# Designing a nanobody against a Marinoscillum thioesterase

The target is a thioesterase from Marinoscillum, or possibly one domain of it.

Target sequence: MIPIQYIEEIKVSAGDLDELHHVNNVVYLKWVQLVAENHWRSAVSQTLQNQYIWVVLSHFIQYHKSAVLDDHLTLLTYVGEFEGVRSIRYVKIKRGTELIAEAKTEWCMLDAVTKRPKRVTDEVSQWFFKT

The site is a face of β-strands and neighbouring loops, presenting aromatic rings such as Phe60 and Tyr90 among charged side chains such as Lys92, Lys94 and Glu102.

Starting nanobody: QVQLVESGGGLVQPGGSLRLSCVASGFTVSDYSVNWFRQAPGKEREFVAGVYRIDGDTYYADSVKGRFTVSRDDAKNTVYLQMNSLKPEDTGVYYCKRLGNINAPELWGQGTQVTVSS

Modelled complex:
Amino acid sequence: MIPIQYIEEIKVSAGDLDELHHVNNVVYLKWVQLVAENHWRSAVSQTLQNQYIWVVLSHFIQYHKSAVLDDHLTLLTYVGEFEGVRSIRYVKIKRGTELIAEAKTEWCMLDAVTKRPKRVTDEVSQWFFKT
Amino acid sequence: QVQLVESGGGLVQPGGSLRLSCVASGFTVSDYSVNWFRQAPGKEREFVAGVYRIDGDTYYADSVKGRFTVSRDDAKNTVYLQMNSLKPEDTGVYYCKRLGNINAPELWGQGTQVTVSS
């Protein structure tokens, strides 16, 4: 099965920077979560969005290069797998062909009302892979 | 003692193929993102292709898409660049690069010459 990729472009703003004029490392995690959330919202119906929410269990992120004010970055994301109540999602953050950071996030799907974990079935997973 | 050593370069006719190897010593190659770069005479190094640490997927410069393939053999601690349908424009010294981070600086190999000419 081939993951469906989701891409967003952003421009680094002054509010993203630390005192060294580089993007604060915490902001990269903000972008990782934002692009994942936007992919979910673009991929599934409003009905599914009302039924399920996602919480982060863990992040692994590696920073290769600093980004600076006015850089144009590409956020590339996709789901690598679903297993039980969880998903593994990848995010790549690039400036052109230059890899700035890369992340792996483990997410858990919850029922939006009860807040209890829910097994991911084909109802959901079908929208994240090509046949 | 950490290093990257490229090999497999040579002289080849247009339309031919070469496979470059990048052997890692002193570290596990799959713990890092690895890129291939090339440098033509009189020009700056340019990105060619890469393999992501996080999932092992690959990515390519537009000029080589469909002709070049990166792969990684974890058992041999080696990254390969398969170059097909070579053109004179592909001539240059090919370098592999281990991408750095705050704990491990970037690391370059010594390069291997690829020459595509009649």

Residues are numbered sequentially along each chain, without an antibody numbering scheme. Every structure and change in binding here is computed, and no measurement confirms them. Each step modifies the incumbent, the best design so far, and is compared with it.

## Asp57Ala

The binder's Asp57, in CDR2, only grazes target Gln5, Tyr78 and Lys92. What does Asp57Ala do to the predicted strength of the complex?

It weakens it greatly, leaving no reliable binding arrangement. Such light contacts hardly explain the loss, though the carboxylate may complement Lys92 or support the loop's shape. The starting design remains the incumbent.

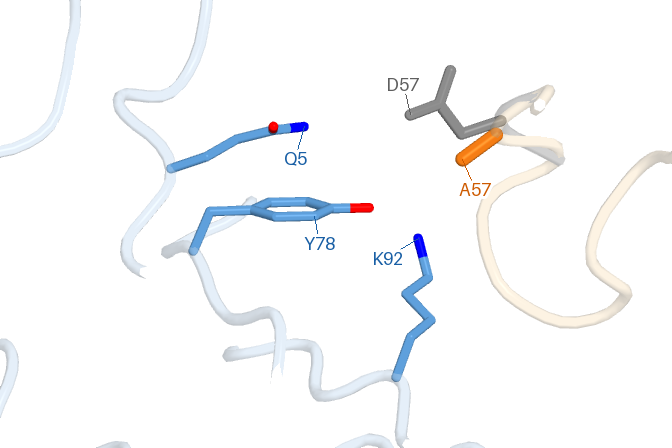
Asp57Ala, overlaid on the earlier pose near Gln5, Tyr78 and Lys92, with the old side chain gray, the new one orange and target residues blue. Dashes in these pictures mark polar contacts in a single prediction; the discussion ignores those that don't recur across predictions.

## Leu99Tyr

In CDR3, the binder's Leu99 rests against His64 and the target's own Leu99. Is predicted binding up, down or flat after Leu99Tyr?

It is far down, and the variant cannot be placed with confidence. The larger ring may be hard to accommodate among its present neighbours. The incumbent stays.

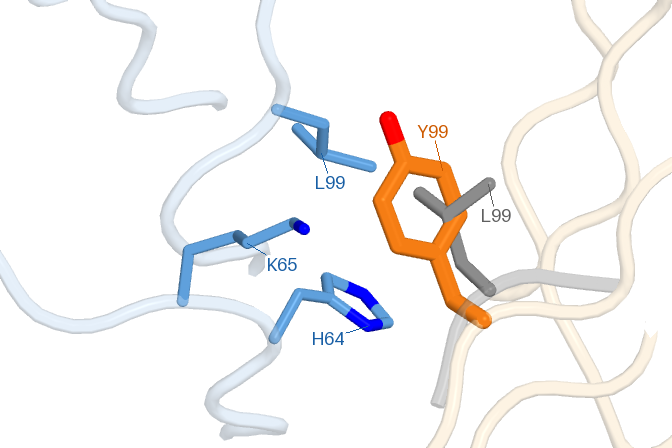
Leu99Tyr beside target His64, Lys65 and Leu99.

## Tyr59Leu

The binder's Tyr59, in CDR2, lies against target Lys94. Would Tyr59Leu compromise the binder's hold?

Yes, severely, according to the prediction, which yields no dependable complex. A flat ring can cover a lysine's long hydrocarbon stem, and the shorter, branched leucine probably does this less well. Tyr59 is kept.

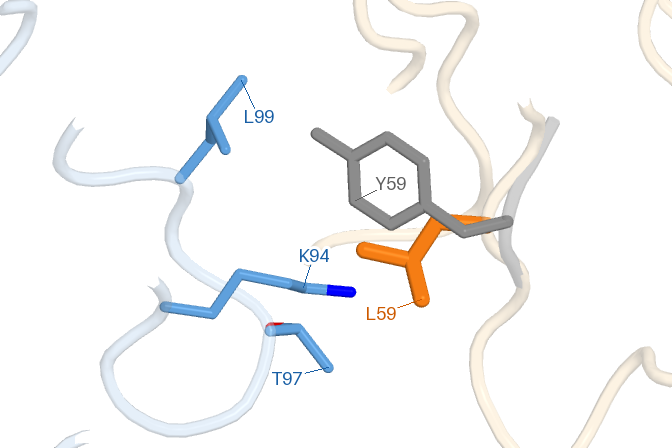
Tyr59Leu, overlaid on the earlier pose near target Lys94, Thr97 and Leu99.

## Arg53Met/Leu99Tyr

The binder's Arg53, in CDR2, leans on target Phe60 and hydrogen-bonds to Gln62, while its backbone bonds to Glu102. Binder Leu99 still touches target His64 and Leu99. Does Arg53Met/Leu99Tyr damage the interface?

No, predicted binding benefits, and both replacements enter the new incumbent. Met53 gives up the hydrogen bond to Gln62 but nestles against Phe60, Gln62 and Glu102, retaining the backbone bond. Tyr99 keeps leucine's contacts and adds a hydrogen bond to the backbone of target Leu99.

Since tyrosine fares badly alone, its value seems to depend on position 53. Perhaps an uncharged, flexible methionine lets the loops settle so that the ring fits. The gain can only be credited to the pair.

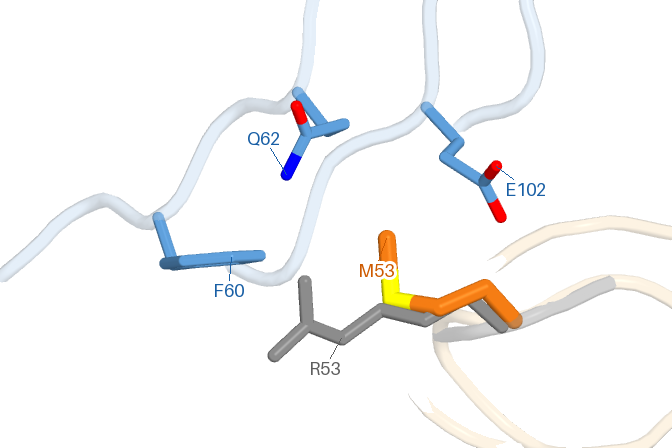
Arg53Met beside target Phe60, Gln62 and Glu102.

## Ser33Asn/Ile54Leu

The binder's Ser33, in CDR1, hydrogen-bonds to target Glu102. Ile54, in CDR2, contacts target Phe60, Tyr90, Glu102, Ala103 and Lys104, and its backbone also bonds to Glu102. Is Ser33Asn/Ile54Leu harmful or helpful?

It is very harmful in the model, with no credible docking left. Asparagine may be too long for serine's bond, or leucine's different branching may spoil a close fit. The step cannot separate these possibilities, and neither replacement is kept.

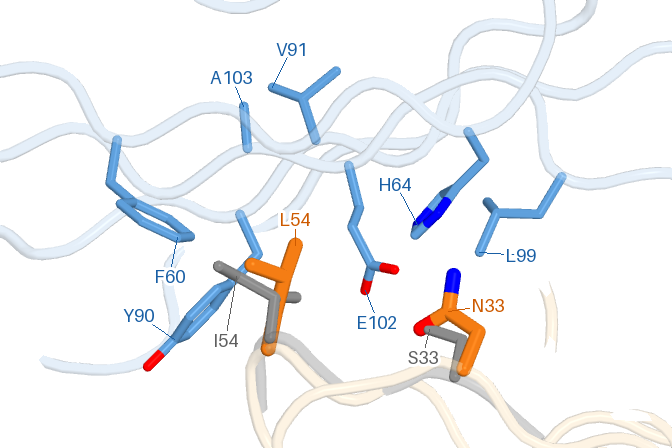
Ser33Asn/Ile54Leu, overlaid on the earlier pose with target residues including Phe60, His64, Tyr90 and Glu102.

## Asn101Asp

The binder's Asn101, in CDR3, touches target Gln62. Does Asn101Asp weaken the interaction?

No, the computed interaction is essentially unaffected. Asp101 forms a hydrogen bond to Gln62, but the cost of drawing a charged group away from water may cancel the benefit. The incumbent retains Asn101.

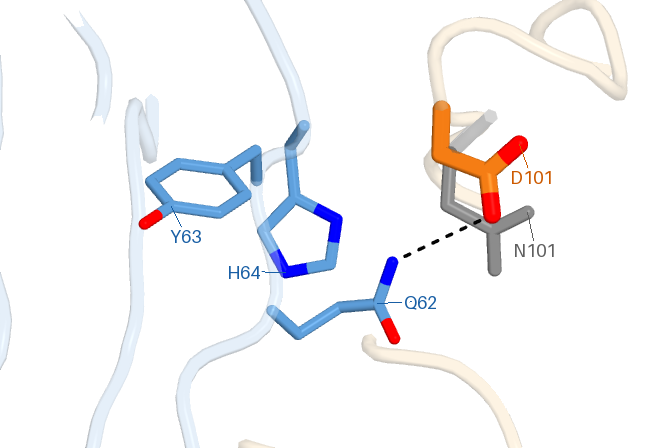
Asn101Asp beside target Gln62, Tyr63 and His64.

## Asp57Ser/Tyr99Leu

The binder's Asp57 brushes target Gln5, Tyr78 and Lys92. Its Tyr99 sits against target His64 and Leu99, bonding to the latter's backbone. What does Asp57Ser/Tyr99Leu do to the complex?

It is predicted to weaken it sharply, and no trustworthy arrangement emerges. Serine removes the charge at 57, as alanine does, and leucine lacks tyrosine's hydroxyl. Either could be responsible, so this does not show how Met53 fares with Leu99 alone. Both replacements are dropped.

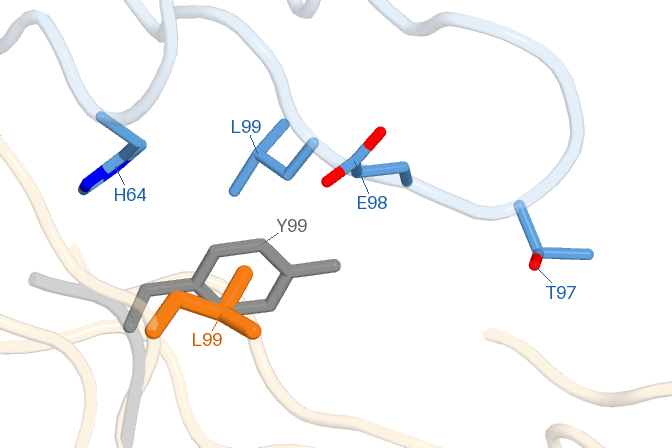
Tyr99Leu, overlaid on the earlier pose near target His64, Thr97, Glu98 and Leu99.

## Tyr52Ser

The binder's Tyr52, in CDR2, lies against target Lys92 and Leu99 and hydrogen-bonds to Lys94. Does binding go up, go down or stay flat after Tyr52Ser?

Predicted binding goes far down, and the binder's placement becomes uncertain. Serine keeps a hydroxyl, but probably cannot reach Lys94 or cover the surface that the ring does. Tyr52 stays.

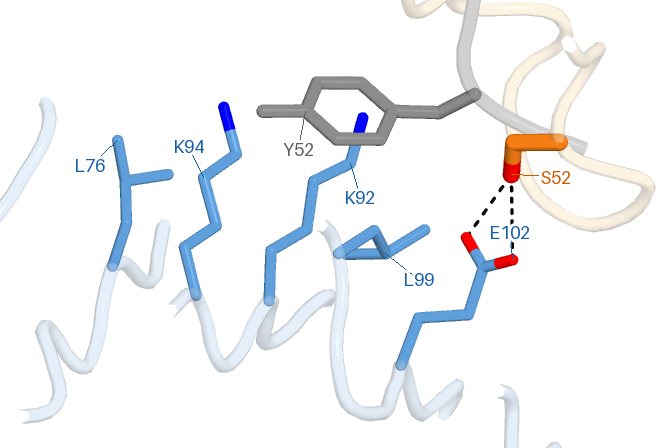
Tyr52Ser among target Leu76, Lys92, Lys94, Leu99 and Glu102.

## Tyr99Ile

The binder's Tyr99 supplies both a ring against target His64 and Leu99 and a hydrogen bond to the target backbone. Would Tyr99Ile loosen the binder's hold?

Yes, the modelled hold suffers badly, with no convincing pose. Isoleucine cannot make that bond, and its branch near the main chain may fit poorly. The bond is not a universal requirement, since the starting design docks with leucine here. The incumbent keeps Tyr99.

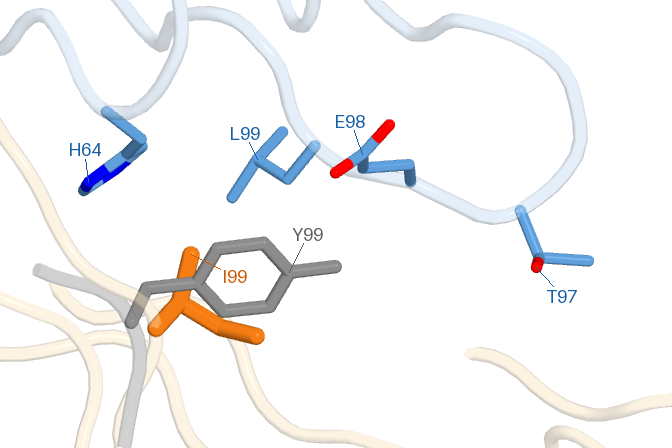
Tyr99Ile, overlaid on the earlier pose near target His64, Thr97, Glu98 and Leu99.

## Asp31Ser

The binder's Asp31, in CDR1, has no persistent contact with the target. Does Asp31Ser damage the interface?

No, it is expected to benefit binding, and Ser31 joins the incumbent. Serine makes no lasting contact either, so the interface does not explain the gain. A change in the loop's preferred shape or overall charge is one possibility.

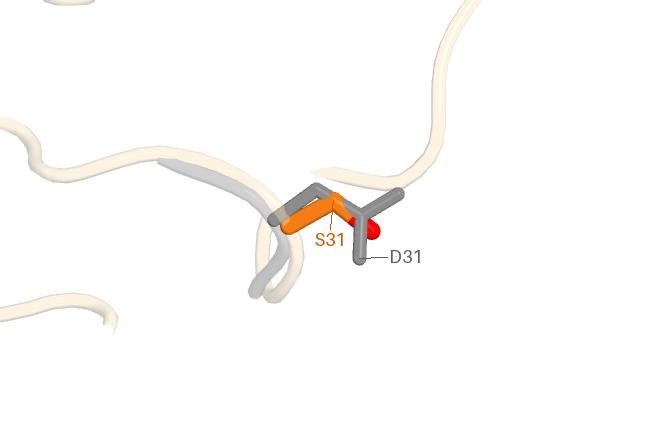
Asp31Ser, with no target residue close enough to be drawn.

## Met53Arg

The binder's Met53 fits against target Phe60, Gln62 and Glu102, with a backbone bond to Glu102. Is Met53Arg, which restores the original residue, helpful or harmful?

The prediction makes it strongly harmful, with no well-defined complex. This recreates the Arg53 and Tyr99 combination that fares poorly earlier. Arginine is tolerated alongside binder Leu99, so the trouble probably lies in the pairing, and Tyr99 appears to rely on Met53. Methionine is retained.

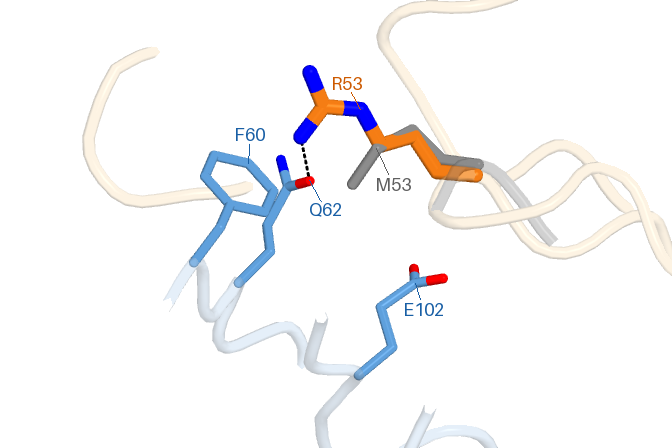
Met53Arg beside target Phe60, Gln62 and Glu102.

## Asp57Gln

In this incumbent, the binder's Asp57 makes only glancing contact with target Tyr78 and Lys92. Does Asp57Gln weaken the interaction?

Yes, the computed interaction weakens, though not drastically. Gln57 grazes the same residues, so contacts alone do not explain the decline. Alanine, serine and glutamine all remove the negative charge and all appear in poorer designs, which suggests an attraction to Lys92. Asp57 stays.

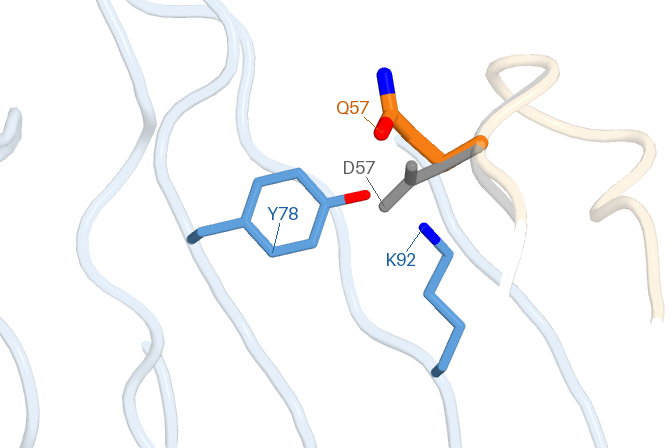
Asp57Gln beside target Tyr78 and Lys92.

## Ser33Leu

The hydroxyl of the binder's Ser33 can donate the hydrogen bond seen to target Glu102. What does Ser33Leu do to the strength of the complex?

It cuts the predicted strength steeply, and no reliable docking remains. Leucine would place a bulky hydrocarbon beside a carboxylate with no way to bond to it. A need for a small polar residue would also fit the earlier result with asparagine, although Ile54 changes there too. Ser33 is kept.

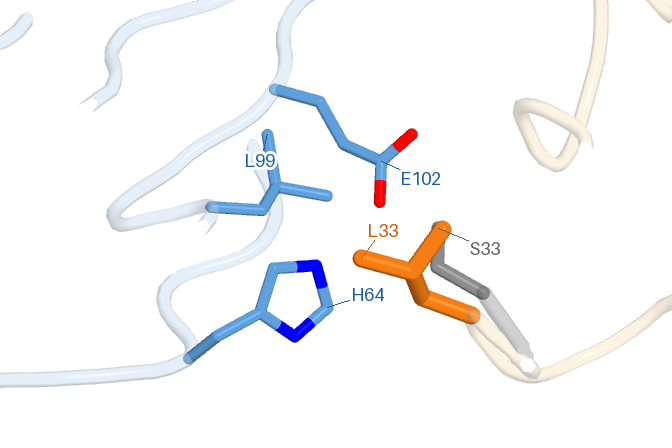
Ser33Leu, overlaid on the earlier pose near target His64, Leu99 and Glu102.

## Tyr52Asp

The binder's Tyr52 still covers target Lys92 and Leu99 and bonds to Lys94. Is binding up, down or flat after Tyr52Asp?

It is far down in the model, which cannot settle on a bound arrangement. A negative charge might seem suited to the lysines, but aspartate, like serine, is short and has no ring. Reach and surface coverage probably matter more here than charge. The incumbent is unchanged.

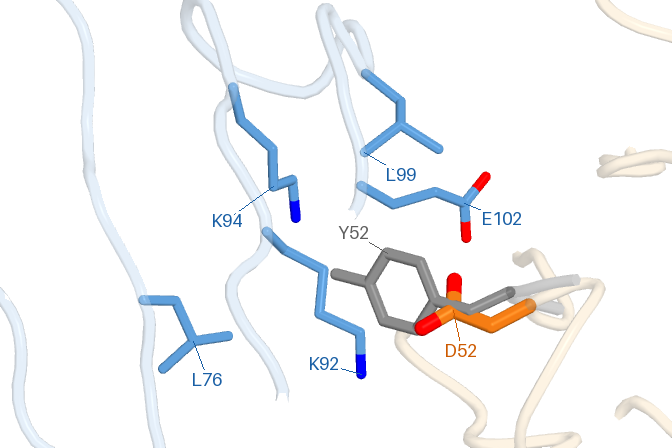
Tyr52Asp among target Leu76, Lys92, Lys94, Leu99 and Glu102.

## Val34Met

The binder's Val34, in CDR1, does not consistently touch the target. Would Val34Met compromise the hold?

That is unlikely, as the predicted hold tightens, and Met34 is carried forward. It too lacks a regular target contact, leaving the gain unexplained by the interface. This position usually points into a nanobody's core, so methionine may better support the loop carrying Ser33.

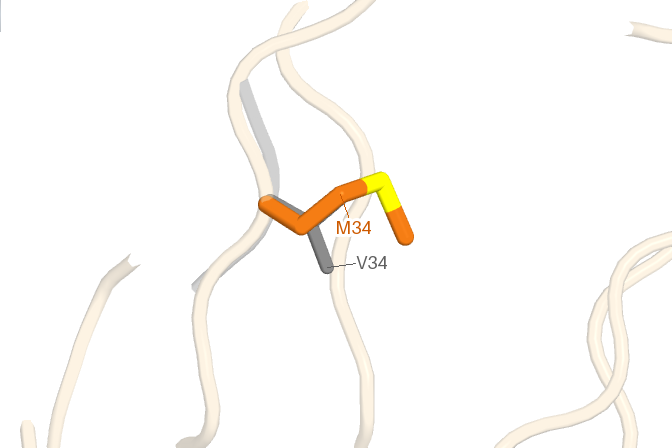
Val34Met, with no target residue close enough to be drawn.

## Glu106Lys

The binder's Glu106, in CDR3, forms a salt bridge with target Lys65, which also lies near binder Lys97. Does Glu106Lys damage the interface?

Yes, modelled binding suffers greatly. Lys106 sits close to Lys65, presumably turning an attraction into a repulsion where another positive charge is already present. Glu106 stays.

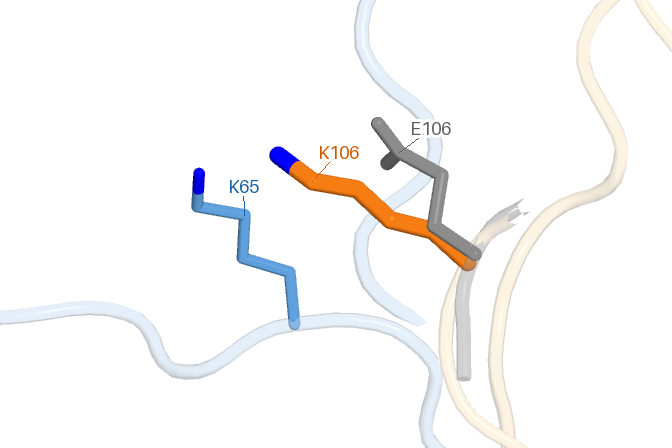
Glu106Lys beside target Lys65.

## What this target wants from a binder

The best design carries Asp31Ser/Val34Met/Arg53Met/Leu99Tyr. It has a confidently modelled interface and is predicted to bind far better than the starting nanobody.

Final sequence: QVQLVESGGGLVQPGGSLRLSCVASGFTVSSYSMNWFRQAPGKEREFVAGVYMIDGDTYYADSVKGRFTVSRDDAKNTVYLQMNSLKPEDTGVYYCKRYGNINAPELWGQGTQVTVSS

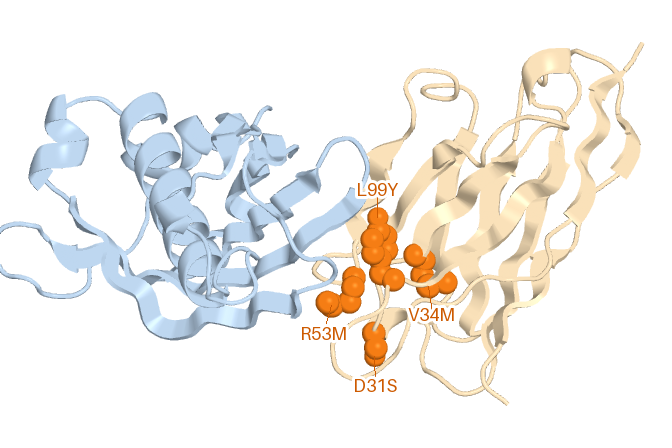
The whole final complex, with the target pale blue, the binder pale orange and the side chains that differ from the start as orange spheres.

The predictions favor an interface carried largely by CDR2. Binder Tyr52 and Tyr59 lay aromatic rings along target Lys92 and Lys94, while Met53 and Ile54 provide hydrophobic bulk at Phe60. Target Glu102 takes hydrogen bonds from both their backbones and from a small polar Ser33. In CDR3, Tyr99 against target His64 and Leu99 is favored when paired with Met53, and position 101 accepts asparagine or aspartate.

They also favor acidic residues near the target's lysines: Glu106 at Lys65 and, less directly, Asp57 near Lys92. Binder Asp55 forms a salt bridge with Lys92, Gly100 bonds through its backbone to His64, and framework Phe47 touches Thr97, though none of these is varied. Ser31 and Met34 improve predicted binding without steady target contact.

The choices to avoid, on these predictions, are losing the rings at 52 or 59, enlarging Ser33, neutralizing Asp57, putting isoleucine at 99, combining Arg53 with Tyr99, and adding positive charge opposite target Lys65.